Side-chain substitutions in an antibody Fv designed against a biotin carboxyl carrier protein

The starting design was an antibody Fv modelled against an acidic surface of the biotin carboxyl carrier protein subunit of bacterial acetyl-CoA carboxylase. Nothing was measured: all structures and outcomes came from computational prediction.

Target sequence: MQEVKATMAGSVWKITVKPGEVVEEDQDIVILESMKMEIPIGAEDDGTVKEIKVAEGDFVNEGDVIAIIE

Starting design: VH: EVQLQQSGADLVKPGASVKLSCTASGFTISKSFIHWVKQRPEQGLEWIGRIKVSTGKIKYDPKFQGKATITTDTSSNTAYLQLSSLTSEDTAVYYCASKYYIDGKKIVYWGQGTSVTVSS VL: DIQMTQSPASLSASVGETVTITCRASGNVKLYFAWYQQKQGKSPQLLVYSASNLADGVPSRFSGSGSGTQYSLKINSLQPEDFGSYYCQHYLNNLVTFGGGTKLEIK

Folding the sequences together gives this model.
Amino acid sequence: MQEVKATMAGSVWKITVKPGEVVEEDQDIVILESMKMEIPIGAEDDGTVKEIKVAEGDFVNEGDVIAIIE
Amino acid sequence: EVQLQQSGADLVKPGASVKLSCTASGFTISKSFIHWVKQRPEQGLEWIGRIKVSTGKIKYDPKFQGKATITTDTSSNTAYLQLSSLTSEDTAVYYCASKYYIDGKKIVYWGQGTSVTVSS
Amino acid sequence: DIQMTQSPASLSASVGETVTITCRASGNVKLYFAWYQQKQGKSPQLLVYSASNLADGVPSRFSGSGSGTQYSLKINSLQPEDFGSYYCQHYLNNLVTFGGGTKLEIK
Repeated sequence: MQEVKATMAGSVWKITVKPGEVVEEDQDIVILESMKMEIPIGAEDDGTVKEIKVAEGDFVNEGDVIAIIE
Repeated sequence: EVQLQQSGADLVKPGASVKLSCTASGFTISKSFIHWVKQRPEQGLEWIGRIKVSTGKIKYDPKFQGKATITTDTSSNTAYLQLSSLTSEDTAVYYCASKYYIDGKKIVYWGQGTSVTVSS
Repeated sequence: DIQMTQSPASLSASVGETVTITCRASGNVKLYFAWYQQKQGKSPQLLVYSASNLADGVPSRFSGSGSGTQYSLKINSLQPEDFGSYYCQHYLNNLVTFGGGTKLEIK
């Protein structure tokens, strides 16, 4: 099981996967916006998306869990 | 219209190096994986390696470690494959392919291929 | 390294027939599996990814199936534009390997 975490604070600009999807290592899960920069947050390993814990427009802090991959 | 335009055919001498280019139009490569694939005459497809453009993380097939170097230039929307110490076994068509995901759908665009001929 | 054994190497069929191409992986590739089509003189094109998901624009007469080490591509009601070469591919663990290919020729 893998927790996908925000690498910095920002707004969730785009969620690029859905629960049940098979994802590969480095595939983007969420794109954050921070200080007018797009910050992609990717999977660390192959897996299947179990849960998305955020919605587009949400604010997240560094270390917040965005998604669960198993 | 989405395109990957690859550089023109090359005739090169053994021992030289060549740098192939792959320029995207209609999309930016910054969100893509860029893959390189070799196809020798009358042979199948061989994967060389890929780069995740946004992070710069690169993976190579072990057979191409030391032979191939993948780079990108996001300002020109271009990926490169450099092949070193060329031999007759490097004679092939080389393809670039851009892989990315939209709403969970896998999308892959291919360039038209670049023919490299290594002659003595 | 996971090796891919694709069969048959060549196949002749008539328009309207149904054909199946198979691929065996030497280890479990966990649905990280795709099929590509390459028509003569053209670049490869993605048909199927994640074992069974059809790529955009691919006709529904194509279908992929399988799990573990065994995967198949089925083409129902062959059309003239379906003749060419087909390649299986795994992409598990950020490594990519293609099968040896299948030439599908019109009978």

Binder residues are labelled HC (heavy chain) or LC (light chain) and numbered sequentially along each chain; unlabelled residues belong to the target.

The heavy chain met the target largely through salt bridges: HC Lys31 with Glu38, HC Arg50 and HC Lys57 with Asp26, HC Lys52 with Asp28, and HC Lys99 with Glu24. HC Phe33 rested against Asp26 and Gln27, and HC Tyr101 against Glu24 and Gln27. LC Tyr32 lay across Val22, Val23, Glu24 and Asp46, while LC Asn93 and LC Asn94 hydrogen-bonded to Asp46 and Glu25, respectively. Each trial was built on and compared with the best design so far, termed the working design.

1. LC Ser50 to Gly was combined with LC Tyr91 to Phe. The original residues only grazed Val22 and Glu24, respectively. Predicted binding was reduced, and the pair was discarded. The variant could not be placed reliably on the target, so no contacts were available to explain the loss or assign it to either substitution.

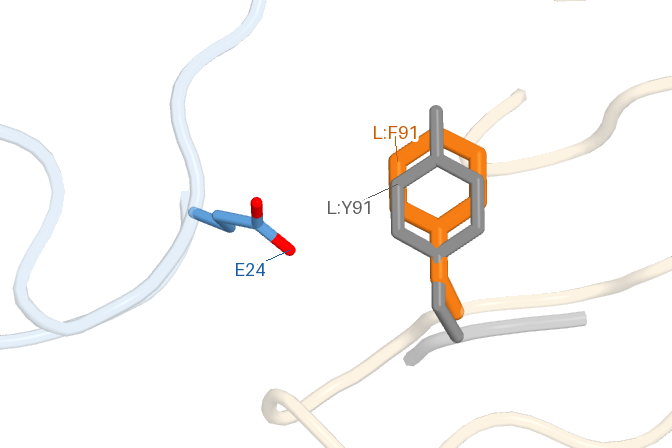
LC Tyr91 to Phe beside Glu24, with the old side chain in gray, the new one in orange and the target in blue. Throughout, dashed lines are the polar contacts of just the one model drawn; the text counts only contacts that most of the models share.

2. HC Lys31 to Arg altered the CDR-H1 residue paired with Glu38. The variant came out ahead in the prediction and became the working design. Arginine kept the salt bridge and also lay against Ile31. Elsewhere, HC Lys52 gained packing and a hydrogen bond at Asp26, and HC Lys59 paired with Glu25. The broad guanidinium group may have helped by adding contact surface while preserving charge.

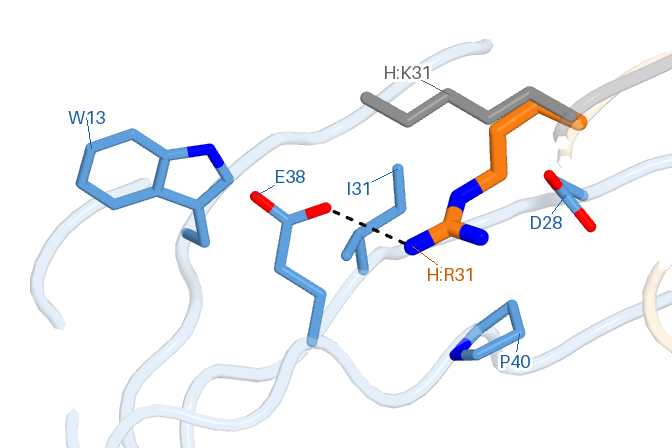
HC Lys31 to Arg, with Trp13, Asp28, Ile31, Glu38 and Pro40.

3. HC Asp103 to Glu was tested with LC Tyr91 to His. The aspartate, in CDR-H3, brushed Lys18, and the tyrosine, in CDR-L3, now rested on Glu24. Predicted binding was essentially unchanged, and neither substitution was kept. Histidine maintained the packing and added a hydrogen bond to Glu24, while glutamate just reached Lys14. The extra bond brought no evident net benefit in this pairing.

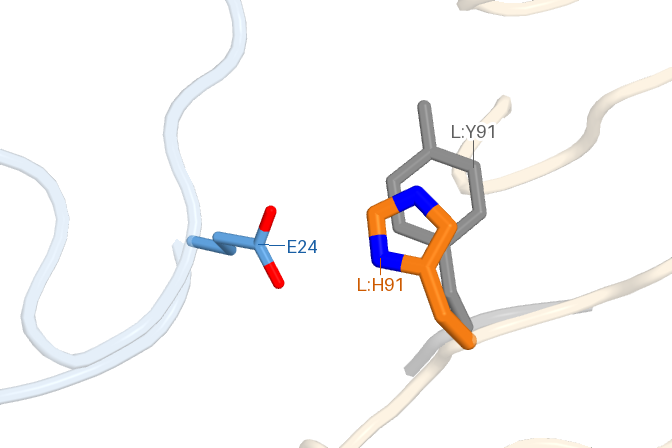
LC Tyr91 to His, next to Glu24.

4. HC Lys52 to Arg changed a CDR-H2 residue that formed a salt bridge with Asp28, lay against Asp26 and hydrogen-bonded to its backbone. The substitution was predicted to destabilize the complex severely and was rejected. Arginine scarcely reached Asp26, the binder shifted, and both the HC Arg31 salt bridge and the HC Phe33 packing were lost. Positive charge alone was apparently insufficient here; the bulkier group probably did not fit where lysine had.

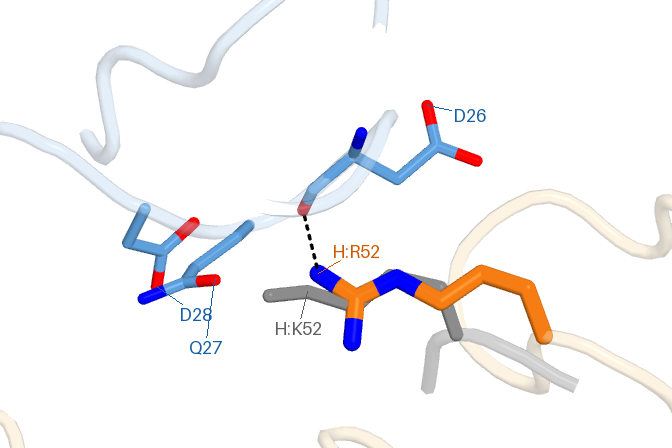
HC Lys52 to Arg, with Asp26, Gln27 and Asp28.

5. LC Asn93 to Leu replaced a CDR-L3 residue whose backbone hydrogen-bonded to Asp46. This variant fell behind in the prediction and was dropped. The backbone bond survived, but Glu24 lost its packing with HC Tyr101 and a hydrogen bond from LC Asn94. The cost therefore seemed indirect, perhaps arising from a small rearrangement around the loop.

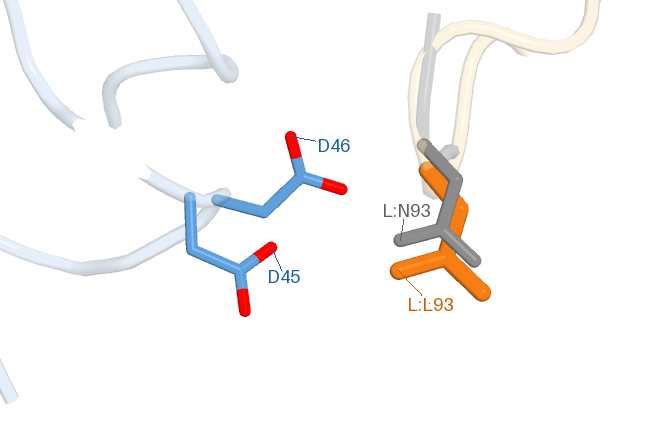
LC Asn93 to Leu, near Asp45 and Asp46.

6. HC Asp103 to Gly removed a side chain in marginal contact with Lys18. Predicted binding was improved, and the substitution was carried forward. Glycine sat loosely near Lys14, Thr16, Asp28 and Ile31, and the binder moved. HC Phe33 and HC Lys52 gained packing against Glu25, the lysine also forming a salt bridge with it. In exchange, HC Arg31 lost Glu38, HC Arg50 lost Asp26 and HC Phe33 lost Gln27. Removing a carboxylate near an acidic surface plausibly relieved repulsion, and backbone freedom may have contributed.

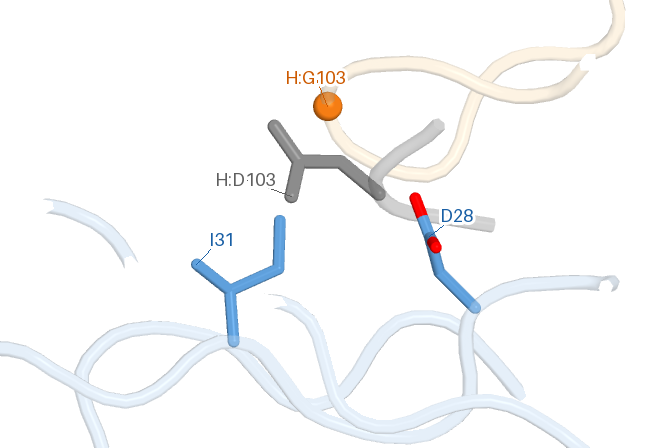
HC Asp103 to Gly near Asp28 and Ile31, with the old binder laid onto the new pose.

7. LC Asn53 to Thr changed a CDR-L2 residue hydrogen-bonded to Glu21. The prediction hardly moved, so asparagine stayed. Threonine made no persistent contact with the target, which suggested that the hydrogen bond had contributed little.

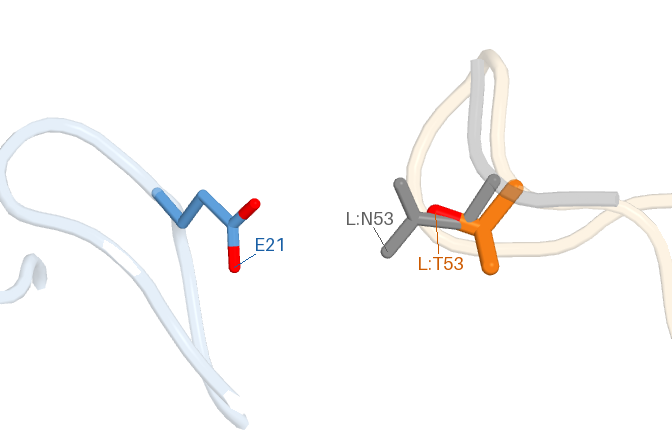
LC Asn53 to Thr, with Glu21.

8. HC Lys52 to Tyr accompanied HC Tyr101 to Arg. The lysine now bridged Glu25 and Asp26, while the original tyrosine packed against and hydrogen-bonded to both Glu24 and Gln27. Predicted binding was greatly reduced, and both substitutions were discarded. No dependable pose emerged. Disturbing two well-connected residues on the acidic loop was the likely cause, although their shares could not be separated.

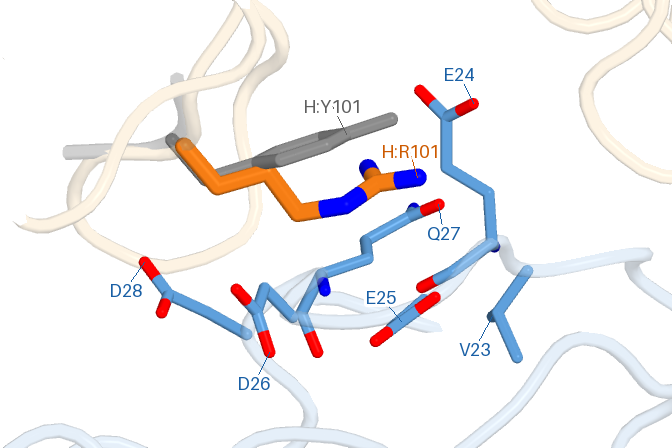
HC Tyr101 to Arg beside Val23 through Asp28, with the variant laid onto the earlier design's pose.

9. HC Gly104 to Ser was paired with LC Leu31 to Arg. The glycine backbone hydrogen-bonded to Asp28, and the leucine lay against Val22. The variant came out far behind in the prediction and was not kept. Serine rested on Thr16, the backbone bond to Asp28 passed to HC Gly103, and arginine only skimmed Val22. HC Lys99 also lost its packing against Glu24, and LC Asn53 its bond to Glu21. Serine may have distorted CDR-H3, or arginine may have suited the nonpolar valine poorly.

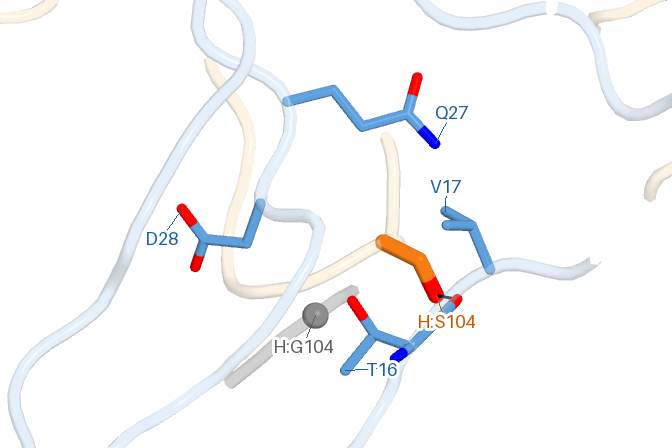
HC Gly104 to Ser, with Thr16, Val17, Gln27 and Asp28.

10. LC Leu31 to Gly removed the CDR-L1 side chain lying against Val22. Predicted binding stayed about level, and leucine was retained. Glycine made only faint contact with Val22, so this packing appeared dispensable. Its loss alone was thus unlikely to explain trial 9, although a penalty specific to arginine remained possible.

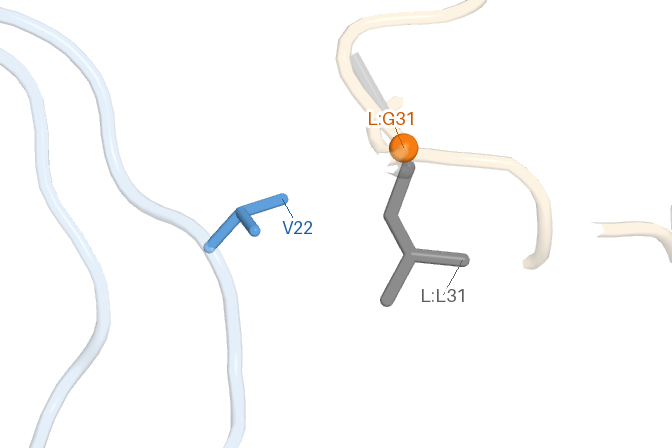
LC Leu31 to Gly, beside Val22.

11. HC Phe33 to Leu exchanged the CDR-H1 ring that covered Glu25 and Asp26. It was predicted to destabilize the complex and was set aside. Leucine found no lasting contact, and new packing between LC Tyr32 and Glu24 did not compensate. The smaller, branched side chain probably lacked the reach and flat face needed to meet this loop.

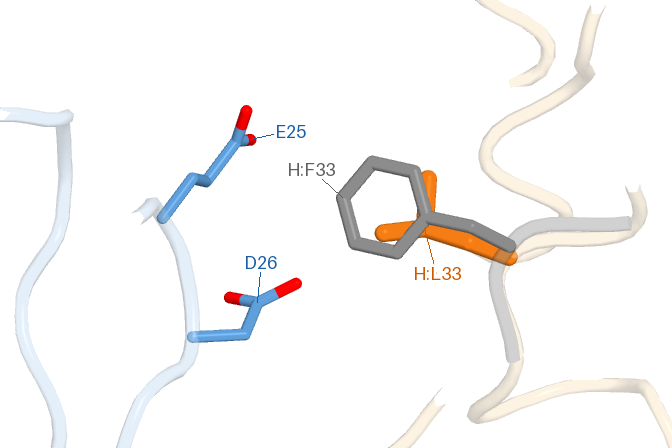
HC Phe33 to Leu, with Glu25 and Asp26.

12. HC Lys106 to Asp reversed the charge of a CDR-H3 residue paired with Glu24. Predicted binding fell sharply, and lysine was kept. The aspartate placed negative charge close to Glu24, and the pose shifted. HC Phe33 and HC Lys52 left Glu25, while earlier salt bridges returned: HC Arg50 and HC Lys57 with Asp26, and HC Lys52 with Asp28. These apparently could not offset the change from attraction to repulsion at Glu24.

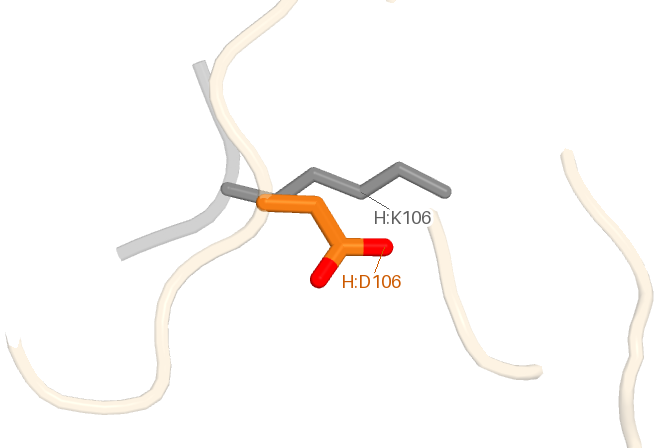
HC Lys106 to Asp, with the old binder laid onto the new pose and no target residue near enough to be drawn.

13. HC Ile102 to Val shortened a CDR-H3 side chain that grazed Asp28. The variant roughly tied with the working design in the prediction and was not adopted. Valine touched Asp28 just as lightly, and LC Tyr32 gained packing against Glu24. One methylene group presumably mattered little at so loose a contact.

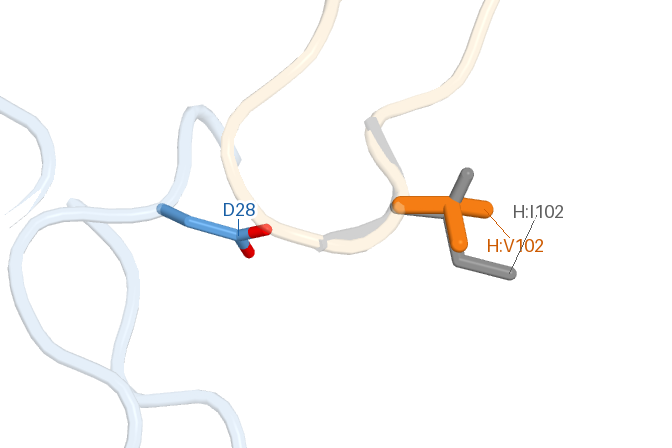
HC Ile102 to Val, near Asp28.

14. HC Gly103 to Arg was combined with LC Tyr32 to Phe. The glycine made only glancing contacts, whereas the tyrosine lay on Val22 and Asp46 and hydrogen-bonded to the backbones of Val23 and Gly47. Predicted binding was about the same, and the working design stood. Arginine rested against Trp13, paired with Glu38 and bonded to Asp28 through its backbone. Phenylalanine packed against Val22, Asp46 and Gly47 without the hydrogen bonds, and LC Asn53 lost Glu21. Gains and losses may have cancelled, or both may have been small.

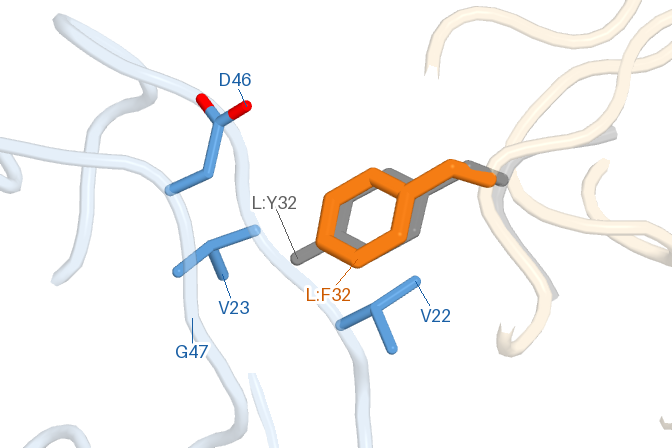
LC Tyr32 to Phe, with Val22, Val23, Asp46 and Gly47.

15. HC Ile102 to Phe was tested with LC Asn94 to Gly. The isoleucine lightly touched Asp28, and the asparagine brushed Glu25 and Asp46. Together the substitutions were predicted to stabilize the complex, and both were kept. Phenylalanine still only grazed Asp28, and glycine Asp46. LC Tyr32 gained packing against Val23 and Glu24, while HC Lys99 lost its packing against Glu24 but kept the salt bridge. Closer seating of LC Tyr32 may have helped, but the direct contacts did not explain the gain, and neither substitution could be credited alone.

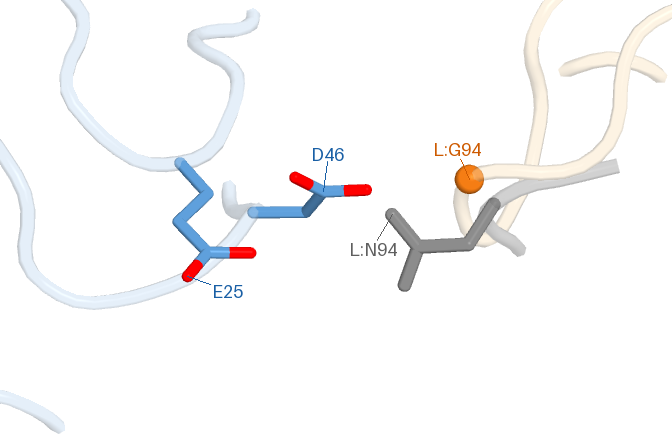
LC Asn94 to Gly, with Glu25 and Asp46.

The design from trial 15 was the best overall and came out far ahead of the start in the prediction, with a confidently modelled interface. It carried HC Lys31 to Arg, HC Ile102 to Phe, HC Asp103 to Gly and LC Asn94 to Gly.

Final design: VH: EVQLQQSGADLVKPGASVKLSCTASGFTISRSFIHWVKQRPEQGLEWIGRIKVSTGKIKYDPKFQGKATITTDTSSNTAYLQLSSLTSEDTAVYYCASKYYFGGKKIVYWGQGTSVTVSS VL: DIQMTQSPASLSASVGETVTITCRASGNVKLYFAWYQQKQGKSPQLLVYSASNLADGVPSRFSGSGSGTQYSLKINSLQPEDFGSYYCQHYLNGLVTFGGGTKLEIK

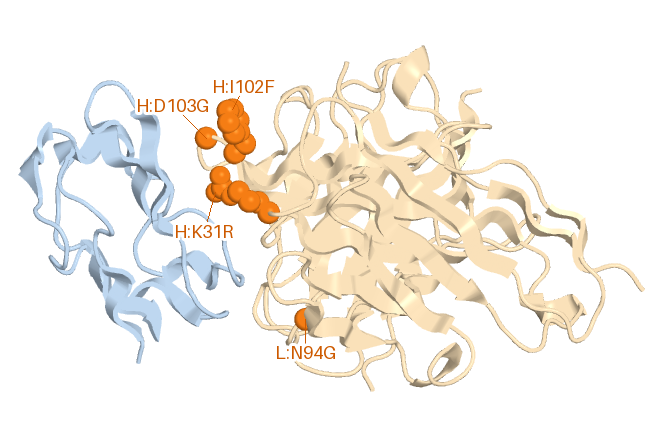
The final complex, with the target in pale blue, the binder in pale orange and the side chains that differ from the start as orange spheres.

The predictions favored a binder that surrounded the acidic loop from Glu24 to Asp28 with lysines and aromatic rings. HC Lys99 and HC Lys106 paired with Glu24, and HC Lys52 with Glu25 and Asp26. HC Phe33 covered Glu25 and Asp26, HC Tyr101 offered both a ring and hydrogen bonds to Glu24 and Gln27, and LC Tyr91 also rested on Glu24. The backbone of HC Gly104 held Asp28, while LC Tyr32 extended the interface over Val22, Val23, Asp46 and Gly47. LC positions 31 and 53 and HC position 102 appeared more tolerant of change.

The predictions argued against acidic side chains at HC positions 103 and 106, against replacing HC Lys52 even with arginine, and against leucine at HC position 33 or LC position 93. They also suggested caution at HC Tyr101 and HC Gly104, although these were changed only in pairs. Overall, they favored well-placed positive charge and aromatic packing over the simple accumulation of salt bridges.